# Fitting an antibody to a fungal glutaredoxin

This site on a glutaredoxin from Ascomycota mixes exposed hydrophobic side chains with acidic and basic ones, across both helices and loops. An antibody Fv must cover the greasy patches while compensating any polar groups it takes out of water.

Target sequence: MTMLPICLLSTEVKAAIDKAVASAPVVLFMKGTPETPQCGFSRASIQILGLQGVDPKKFTAFNVLEDPELRQGIKEYSDWPTIPQLYVEKEFIGGCDILMSMHQNGELAKLLAEKGVLVTGEPETEK

Starting antibody: VH: QVQLVQSGAEVKKPGSSVKVSCKASGGTFSKHLIGWVRQAPGQGLEWMGVIMPLLGVTDYPQRFQGRVTITADESTATAYMELRSLRSDDTAVYYCARRLRRGGRIVGYGYWGQGTLVTVSS VL: DIQMTQSPSSLSASVGDRVTITCRASDMIGKDLNWYQHKPGEAPKLLIYSASTLHTGVPSRFSGSGSGTDFTLTINNLQPEDFATYYCQQADLDETSFGGGTKVEIK

Predicted starting complex, target first:
Amino acid sequence: MTMLPICLLSTEVKAAIDKAVASAPVVLFMKGTPETPQCGFSRASIQILGLQGVDPKKFTAFNVLEDPELRQGIKEYSDWPTIPQLYVEKEFIGGCDILMSMHQNGELAKLLAEKGVLVTGEPETEK
Amino acid sequence: QVQLVQSGAEVKKPGSSVKVSCKASGGTFSKHLIGWVRQAPGQGLEWMGVIMPLLGVTDYPQRFQGRVTITADESTATAYMELRSLRSDDTAVYYCARRLRRGGRIVGYGYWGQGTLVTVSS
Amino acid sequence: DIQMTQSPSSLSASVGDRVTITCRASDMIGKDLNWYQHKPGEAPKLLIYSASTLHTGVPSRFSGSGSGTDFTLTINNLQPEDFATYYCQQADLDETSFGGGTKVEIK
């Protein structure tokens, strides 16, 4: 007898996540919001993206605490067990620990530059 | 060989604080997650919080928020857990533990300190 | 906080038996579930991570299964050294919790 997997990644949930990861070039699934992160790892990930200079017009975050099906579904979607999760041009990049490693070794900066998602234009002189 | 060596047993009075140390050796320190777990007599395992030393990222369960502080000193590869306003029901063995990394993923606590008995009595 | 409910709280079994311990999460956790063994006087030991992956050095008589909210630890061919208390843990990094434990007593 074959049982359906105990997996909440239905066709409908997968389609919703596909739309979410496509909604911006840089998408972060996090606990809380960029303005009010609800865990230290989500806060660190937002801080890393800010330090990298990700263009706010090219960034969207989704608060998984508002939607238990999203929280579970995104883990199955990426086959990654933790939150936060970063997607760049629909490709899963990693969680907080991966982002930090890529930040420190320059790989994140390289990826974001190659994808054209960093703030462009002249530097602010006051900053 | 990763090892976590904890400070020795302590006897404390109610109302005081205790700070237990956990020295890591045999690997890198700063990029790993160090957690603290306690077990009171006759009770189960109770998670007390976590630190990732590199960025000083900490998180605590709500029941310990405000009473526990976890810190790390990267130069000595040592994590610390301080529990304040001790009560008799804080008598427990306190463990530090480090999460494993497998295939780039952080998984369960695979390395544990030997435990530190903290006895709180008047 | 995600609550982890283990059952049974204790059981008695004979050497050679197959025992099954269950763990239920109050919310969906996917495969984000670990199992530990804890013997008196020793630190806990990781047995299984990611619901079903055996940690290095763990005997193959231990197995884990489940996804979502319902998980099972199975010990086949129970040995005298398997007398211990077993804990599940939902493995979120910033807000984790252990189940209440299942004490396995050898007859």
């Amino acid at each position: 007898m074959t049982m359906l997997p105990i997996c909440l990644l239905s066709t409908e949930v997968k389609a919703a996540i596909d739309k979410a990861v496509a909604s911006a070039p840089v998408v972060l699934f996090m606990k809380g919001t960029p303005e009010t992160p609800q865990c230290g790892f989500s806060r660190a990930s937002i801080q890393i993206l800010g330090l990298q200079g990700v263009d706010p017009k090219k960034f969207t975050a989704f608060n998984v605490l508002e939607d238990p099906e999203l929280r579970q579904g995104i883990k199955e979607y990426s086959d990654w067990p933790t939150i936060p999760q970063l997607y760049v041009e629909k490709e899963f990049i990693g969680g907080c620990d991966i982002l930090m490693s890529m930040h420190q070794n320059g790989e994140l900066a390289k990826l974001l530059a190659e994808k054209g998602v960093l703030v462009t234009g002249e530097p602010e002189t006051e900053k | 060989q990763v090892q976590l060596v904890q400070s020795g047993a302590e006897v404390k009075k109610p109302g005081s604080s205790v700070k237990v140390s956990c020295k890591a050796s045999g690997g890198t320190f700063s990029k790993h997650l160090i957690g603290w777990v306690r077990q009171a007599p006759g009770q189960g395992l109770e998670w007390m919080g976590v630190i990732m030393p590199l960025l000083g990222v900490t998180d605590y369960p709500q029941r310990f928020q405000g009473r526990v502080t976890i810190t790390a000193d990267e130069s000595t590869a040592t994590a610390y857990m301080e529990l304040r306003s001790l009560r008799s029901d804080d008598t427990a063995v306190y463990y530090c533990a480090r999460r494993l990394r497998r295939g780039g993923r952080i998984v369960g606590y695979g390395y544990w300190g030997q435990g530190t008995l903290v006895t709180v009595s008047s | 906080d995600i609550q982890m409910t283990q059952s049974p709280s204790s059981l008695s079994a004979s050497v050679g038996d197959r025992v099954t311990i269950t763990c239920r999460a109050s919310d969906m956790i996917g495969k984000d579930l670990n199992w530990y063994q804890h013997k008196p006087g020793e630190a806990p030991k990781l047995l299984i991570y990611s619901a079903s992956t055996l940690h290095t050095g763990v005997p193959s008589r231990f197995s884990g299964s489940g996804s979502g909210t319902d998980f099972t630890l199975t010990i086949n061919n129970l040995q005298p050294e398997d007398f211990a208390t077993y804990y599940c843990q939902q493995a979120d990094l910033d807000e984790t919790s252990f189940g209440g434990g299942t004490k396995v007593e050898i007859k």

All structures and effects here are computed rather than measured, and come from comparing predicted interfaces. Numbering runs sequentially along each chain. Each design is compared with the parent, the best design so far.

## Light-chain glycine 30 to glutamine and aspartate 92 to tryptophan

Does this pair improve binding, or is it a liability? It is a predicted liability, and the parent stays. In the parent, the Gly30 backbone hydrogen-bonds to target Gln72, and Asp92 forms salt bridges with target Lys31 and Arg71. The new design cannot be placed reliably. Tryptophan cannot supply that negative charge, though either replacement could be responsible.

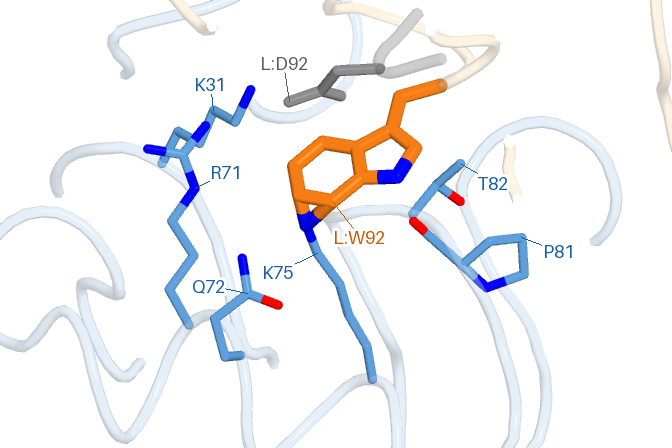
Light-chain aspartate 92 to tryptophan near target Lys31 and Arg71, with the old side chain gray, the new one orange and target residues blue. Only one of the repeated predictions is pictured each time, with dashes for its possible hydrogen bonds; the discussion ignores those that don't recur across predictions.

## Heavy-chain threonine 58 to valine and aspartate 59 to threonine

If I order this design, should it bind better or worse than the parent? Worse, by prediction, so it is set aside. Thr58 only grazes target Gly40, whereas Asp59 hydrogen-bonds to that residue's backbone. With both replaced, the binding position is uncertain. Threonine may be too short to keep the bond.

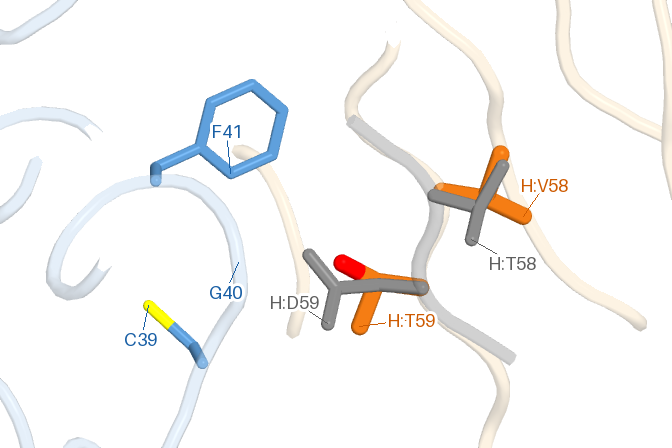
Heavy-chain threonine 58 to valine and aspartate 59 to threonine beside target Cys39, Gly40 and Phe41.

## Heavy-chain leucine 54 to phenylalanine and aspartate 59 to asparagine

Is this design worth synthesizing for tighter binding? No, it is predicted to bind worse and is dropped. Leu54 rests against target Met100 and Gln104 in the parent, but no dependable arrangement emerges for the variant. The ring may crowd that spot, or neutral asparagine may hold Gly40 less firmly than aspartate.

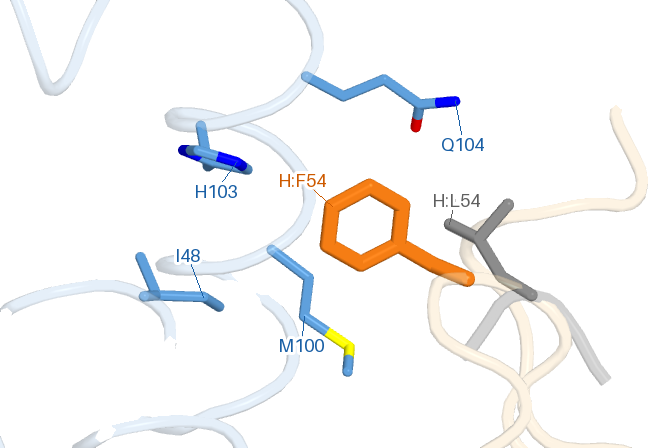
Heavy-chain leucine 54 to phenylalanine near target Met100 and Gln104.

## Heavy-chain lysine 31 to glycine and aspartate 59 to proline, light-chain isoleucine 29 to glycine and glycine 30 to leucine

Would this design bind less well than the parent? Yes, less well in the model, so the parent remains. Heavy-chain Lys31 only brushes target Gln104, while the light-chain 29 and 30 backbones bond to target Gln72. Proline cannot reproduce the Asp59 bond, and moving glycines can reshape loops. The complex is too uncertain to single out a cause.

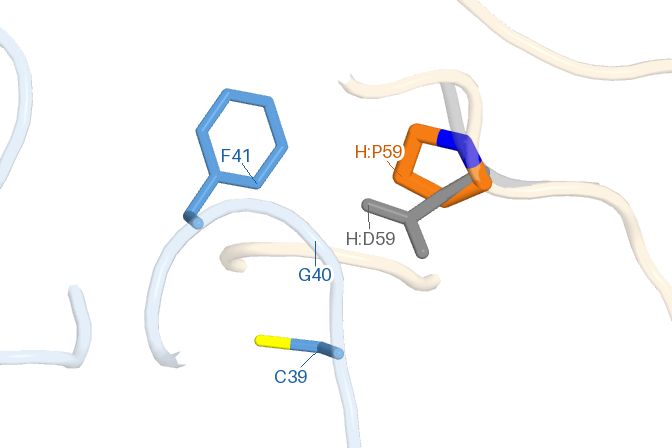
Heavy-chain aspartate 59 to proline, laid onto the earlier design's pose, beside target Cys39, Gly40 and Phe41.

## Heavy-chain glycine 56 to aspartate

Does this replacement weaken binding? No, it is predicted to strengthen it, and this design becomes the parent. Gly56 makes no lasting contact, whereas Asp56 hydrogen-bonds to target Arg43 through its backbone. The benefit may therefore come from settling the CDR-H2 loop into a useful shape.

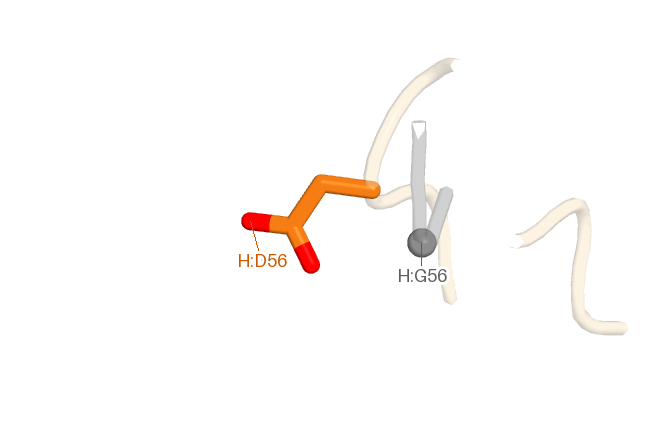
Heavy-chain glycine 56 to aspartate, with no target residue close enough to be drawn.

## Heavy-chain aspartate 59 to isoleucine

Should I expect this replacement to boost binding? No, expect a steep decline, which rules it out. Isoleucine has no polar group to offer the target's Gly40 backbone, and the antibody no longer finds a convincing placement. Made alone, this change shows that position 59 matters in itself.

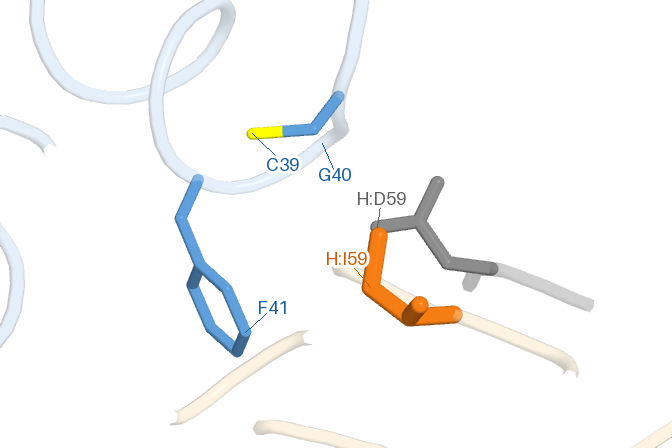
Heavy-chain aspartate 59 to isoleucine beside target Cys39, Gly40 and Phe41.

## Heavy-chain aspartate 59 to serine

Is serine here an improvement or a liability? It is a predicted liability, so Asp59 stays. Serine can form hydrogen bonds, yet the fit to the target is again unresolved. Every substitute tried here removes the carboxylate, suggesting that the bond to target Gly40 needs both its reach and its charge.

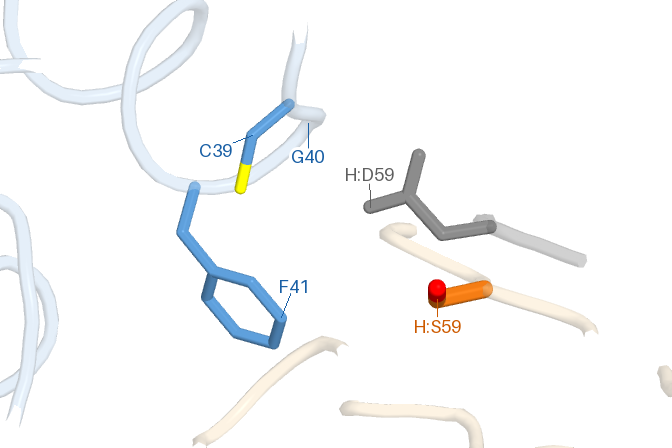
Heavy-chain aspartate 59 to serine beside target Cys39, Gly40 and Phe41.

## Heavy-chain valine 57 to glutamine and light-chain isoleucine 29 to tyrosine

Before I order it, is this design better or worse than the parent? Its predicted binding is far worse, and it is discarded. Val57 lies against target Gly40 and Phe41, while Ile29 now only skims target Gln72. The variant has no trustworthy pose. A polar amide may suit the Phe41 patch poorly, although the bulky tyrosine could also contribute.

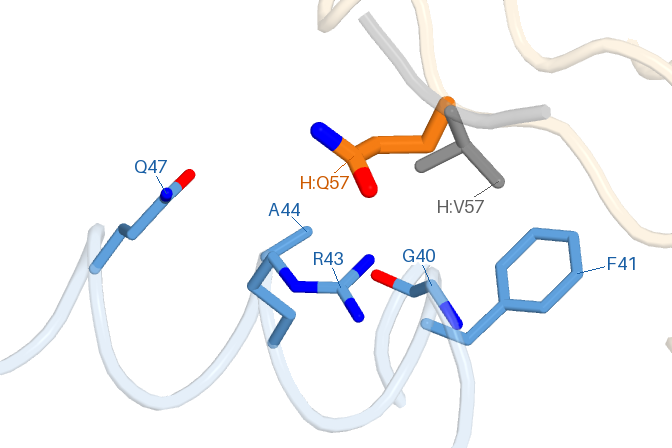
Heavy-chain valine 57 to glutamine near target Gly40, Phe41 and Ala44.

## Heavy-chain leucine 55 to phenylalanine and light-chain aspartate 92 to glutamate

Is this pair worth making if I want tighter binding? Yes, the prediction improves, and both replacements carry forward. Leu55 touches target Ala44 and Met100, and Phe55 extends that coverage to Ile48, Leu51 and His103. Glu92 keeps the salt bridges to target Lys31 and Arg71 and adds Lys75. Each preserves its chemistry while reaching farther, so either or both may help.

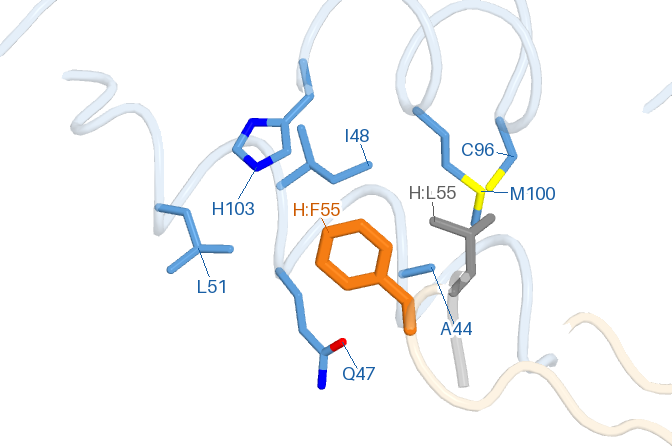
Heavy-chain leucine 55 to phenylalanine among target Ala44, Ile48, Leu51, Met100 and His103.

## Heavy-chain isoleucine 106 to phenylalanine

Would this design bind less well than the parent? No, about as well by prediction, and Ile106 stays. Both side chains lean on target Asp97, and Phe106 adds a backbone hydrogen bond to it. However, heavy-chain Val50 loses touch with target Phe41, perhaps offsetting the gain.

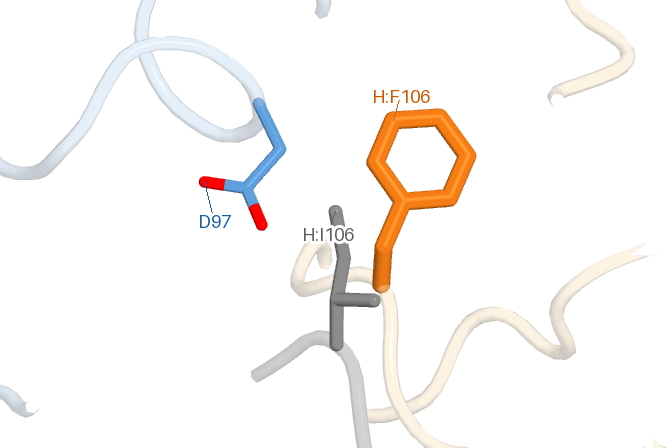
Heavy-chain isoleucine 106 to phenylalanine beside target Asp97.

## Light-chain glycine 30 to leucine and aspartate 32 to asparagine

Does this pair weaken binding? No, modelled binding strengthens, making this the new parent. Gly30 hardly reaches target Glu76, whereas Leu30 nestles against Lys75, Glu76, Asp79, Trp80 and Pro81. Asn32 keeps the contact with target Pro81 while shedding a negative charge. The added coverage plausibly helps, though neither replacement is tested alone.

Elsewhere, light-chain Met28 meets target Glu76, and the heavy-chain Ile106 backbone bonds to target Asp97. The heavy chain also gives up contacts: Val50 with target Phe41, the Arg101 salt bridge to Asp97, and the Arg105 bond to the Asp79 backbone.

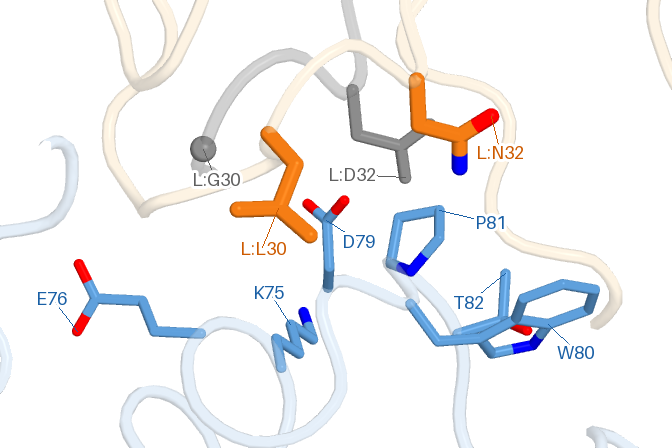
Light-chain glycine 30 to leucine and aspartate 32 to asparagine near target Lys75, Glu76, Asp79, Trp80 and Pro81.

## Heavy-chain lysine 31 to leucine

Should I expect a boost from leucine? No, expect no real change, so Lys31 stays. Either residue rests on target Gln104. Heavy-chain Val50, Phe55 and Arg101 gain contacts with target Phe41, Gln47 and Ser101 respectively, while light-chain Asp94 fits less closely against target Lys31. These shifts bring no clear advantage.

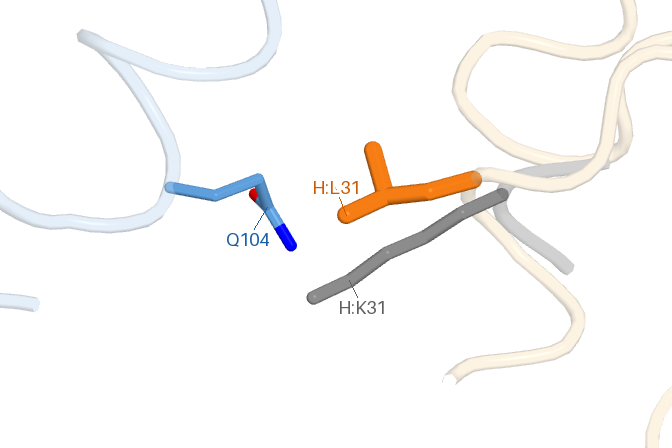
Heavy-chain lysine 31 to leucine beside target Gln104.

## Heavy-chain lysine 31 to serine

Does serine improve binding, or is it a liability? Neither: it is predicted to be neutral and is not kept. The short side chain scarcely reaches target Gln104. Since lysine, leucine and serine fare alike, this contact probably contributes little.

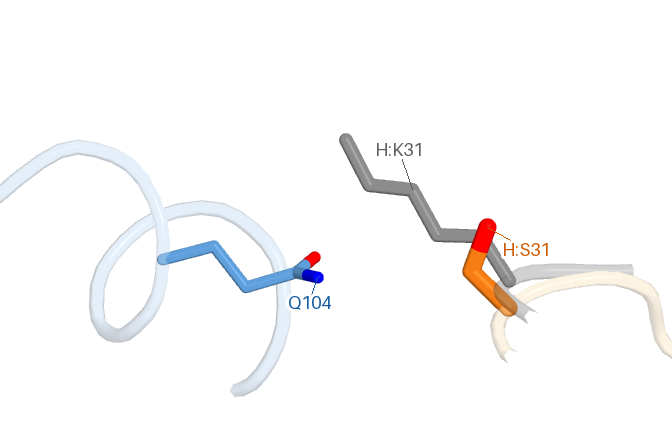
Heavy-chain lysine 31 to serine beside target Gln104.

## Heavy-chain methionine 52 to leucine

If I order this design, will it bind better or worse? Neither, since the prediction is about the same, and the parent stands. Leucine keeps methionine's contact with target Met100, and light-chain Leu93 picks up target Asp97. Similarly sized hydrophobic side chains seem interchangeable here.

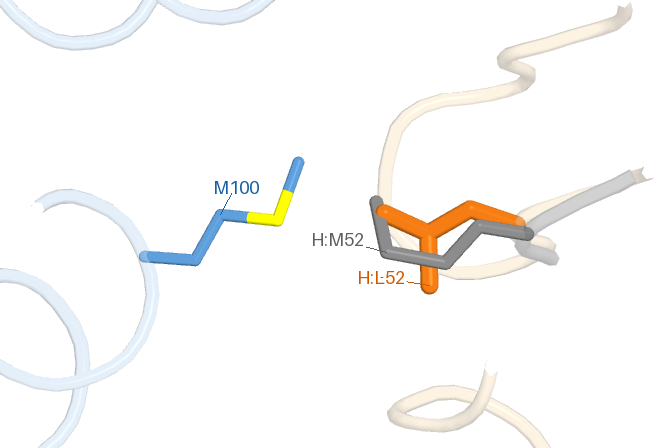
Heavy-chain methionine 52 to leucine beside target Met100.

## Light-chain leucine 30 to isoleucine

Is this design worth synthesizing for higher affinity? No, it is expected to bind worse, so Leu30 remains. Isoleucine keeps target Lys75 but loses Glu76, Asp79, Trp80 and Pro81. The two side chains are isomers, which points to shape: branching next to the backbone probably prevents the fit that leucine achieves.

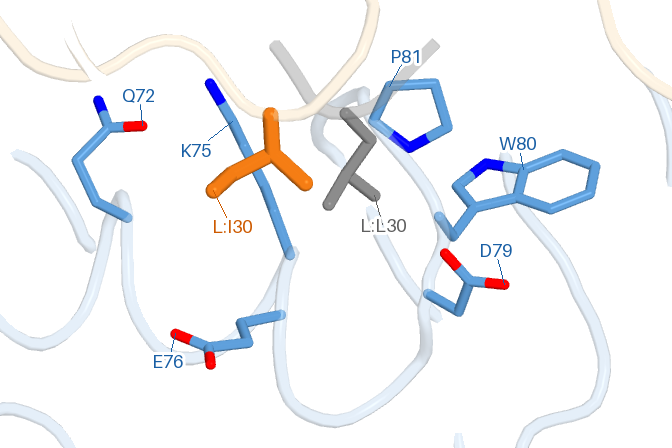
Light-chain leucine 30 to isoleucine near target Lys75, Glu76, Asp79, Trp80 and Pro81.

## Heavy-chain isoleucine 106 to phenylalanine, with light-chain Leu30 and Asn32 present

Would this design bind less well than the current parent? No, it is predicted to bind better and takes over as parent. Phe106 keeps isoleucine's side-chain contact and backbone bond with target Asp97, while heavy-chain Arg101 gains a hydrogen bond to the Asp97 backbone. The ring may help by repositioning its CDR-H3 neighbour. Its earlier neutral result suggests that the benefit depends on the surrounding interface.

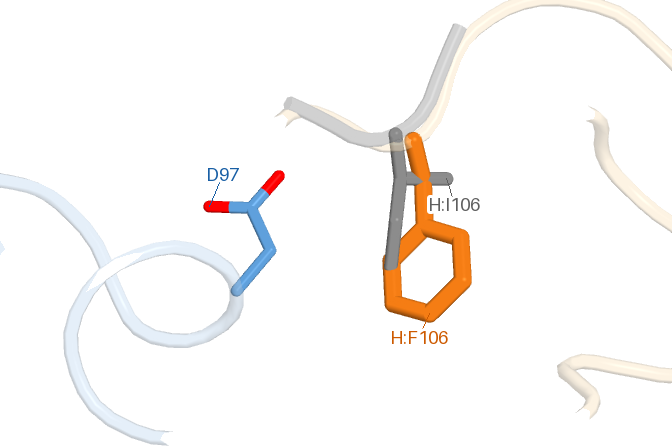
Heavy-chain isoleucine 106 to phenylalanine next to target Asp97.

## Heavy-chain methionine 52 to valine, valine 57 to isoleucine and threonine 58 to isoleucine, light-chain lysine 31 to arginine

Do these replacements weaken binding? No, they strengthen the predicted binding, and all carry forward. Position 52 switches from target Met100 to Phe41. Ile57 keeps target Gly40 and Phe41 and adds Ala44 and Met100, while Ile58, like threonine, only grazes Gly40. Heavy-chain Leu54 and Phe55 regain target Met100 and Leu51 respectively. Light-chain Arg31 forms a salt bridge with target Asp79, where lysine had no stable partner. Fuller hydrophobic packing and the new charge pair may both help, but their shares cannot be separated.

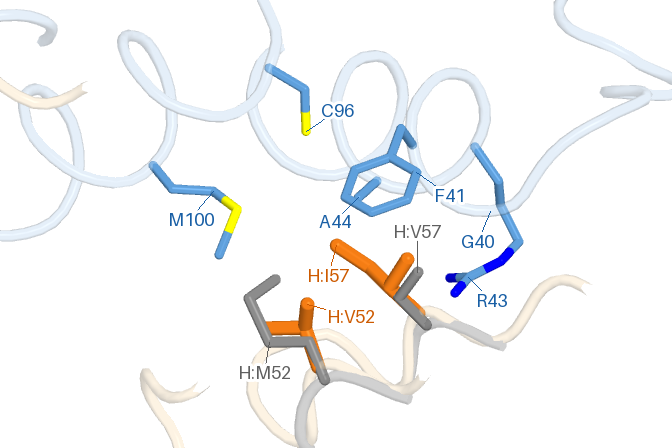
Heavy-chain methionine 52 to valine and valine 57 to isoleucine near target Gly40, Phe41, Ala44 and Met100.

## What this target asks of a binder

That last design is the best overall, with a confidently modelled interface and predicted binding far better than at the start.

Final antibody: VH: QVQLVQSGAEVKKPGSSVKVSCKASGGTFSKHLIGWVRQAPGQGLEWMGVIVPLFDIIDYPQRFQGRVTITADESTATAYMELRSLRSDDTAVYYCARRLRRGGRFVGYGYWGQGTLVTVSS VL: DIQMTQSPSSLSASVGDRVTITCRASDMILRNLNWYQHKPGEAPKLLIYSASTLHTGVPSRFSGSGSGTDFTLTINNLQPEDFATYYCQQAELDETSFGGGTKVEIK

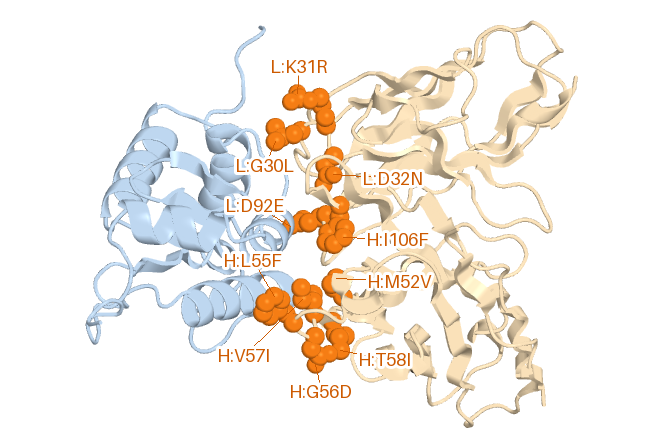
The final complex, with the target pale blue, the antibody pale orange and side chains that differ from the start shown as orange spheres.

The predictions favor hydrophobic cover over target Phe41 and the helical surface around Ala44, Ile48, Leu51 and Met100. Heavy-chain Leu33, Val52, Leu54, Phe55 and Ile57 provide it, along with light-chain Leu93. Light-chain Leu30 covers a separate patch by target Trp80 and Pro81.

They also favor well-placed polar partners. Heavy-chain Asp59 bonds to target Gly40, the Asp56 backbone to Arg43, and Arg101 and the Phe106 backbone to Asp97. Acidic light-chain residues 92, 94 and 95 meet the target's basic cluster of Lys31, Arg71 and Lys75, while light-chain Arg31 pairs with target Asp79.

The clearest things to avoid are replacing heavy-chain Asp59 and putting isoleucine at light-chain 30. Glutamine at heavy-chain 57 and tryptophan at light-chain 92 are also suspect, though each appears only alongside another replacement. Varying heavy-chain 31 offers little predicted gain.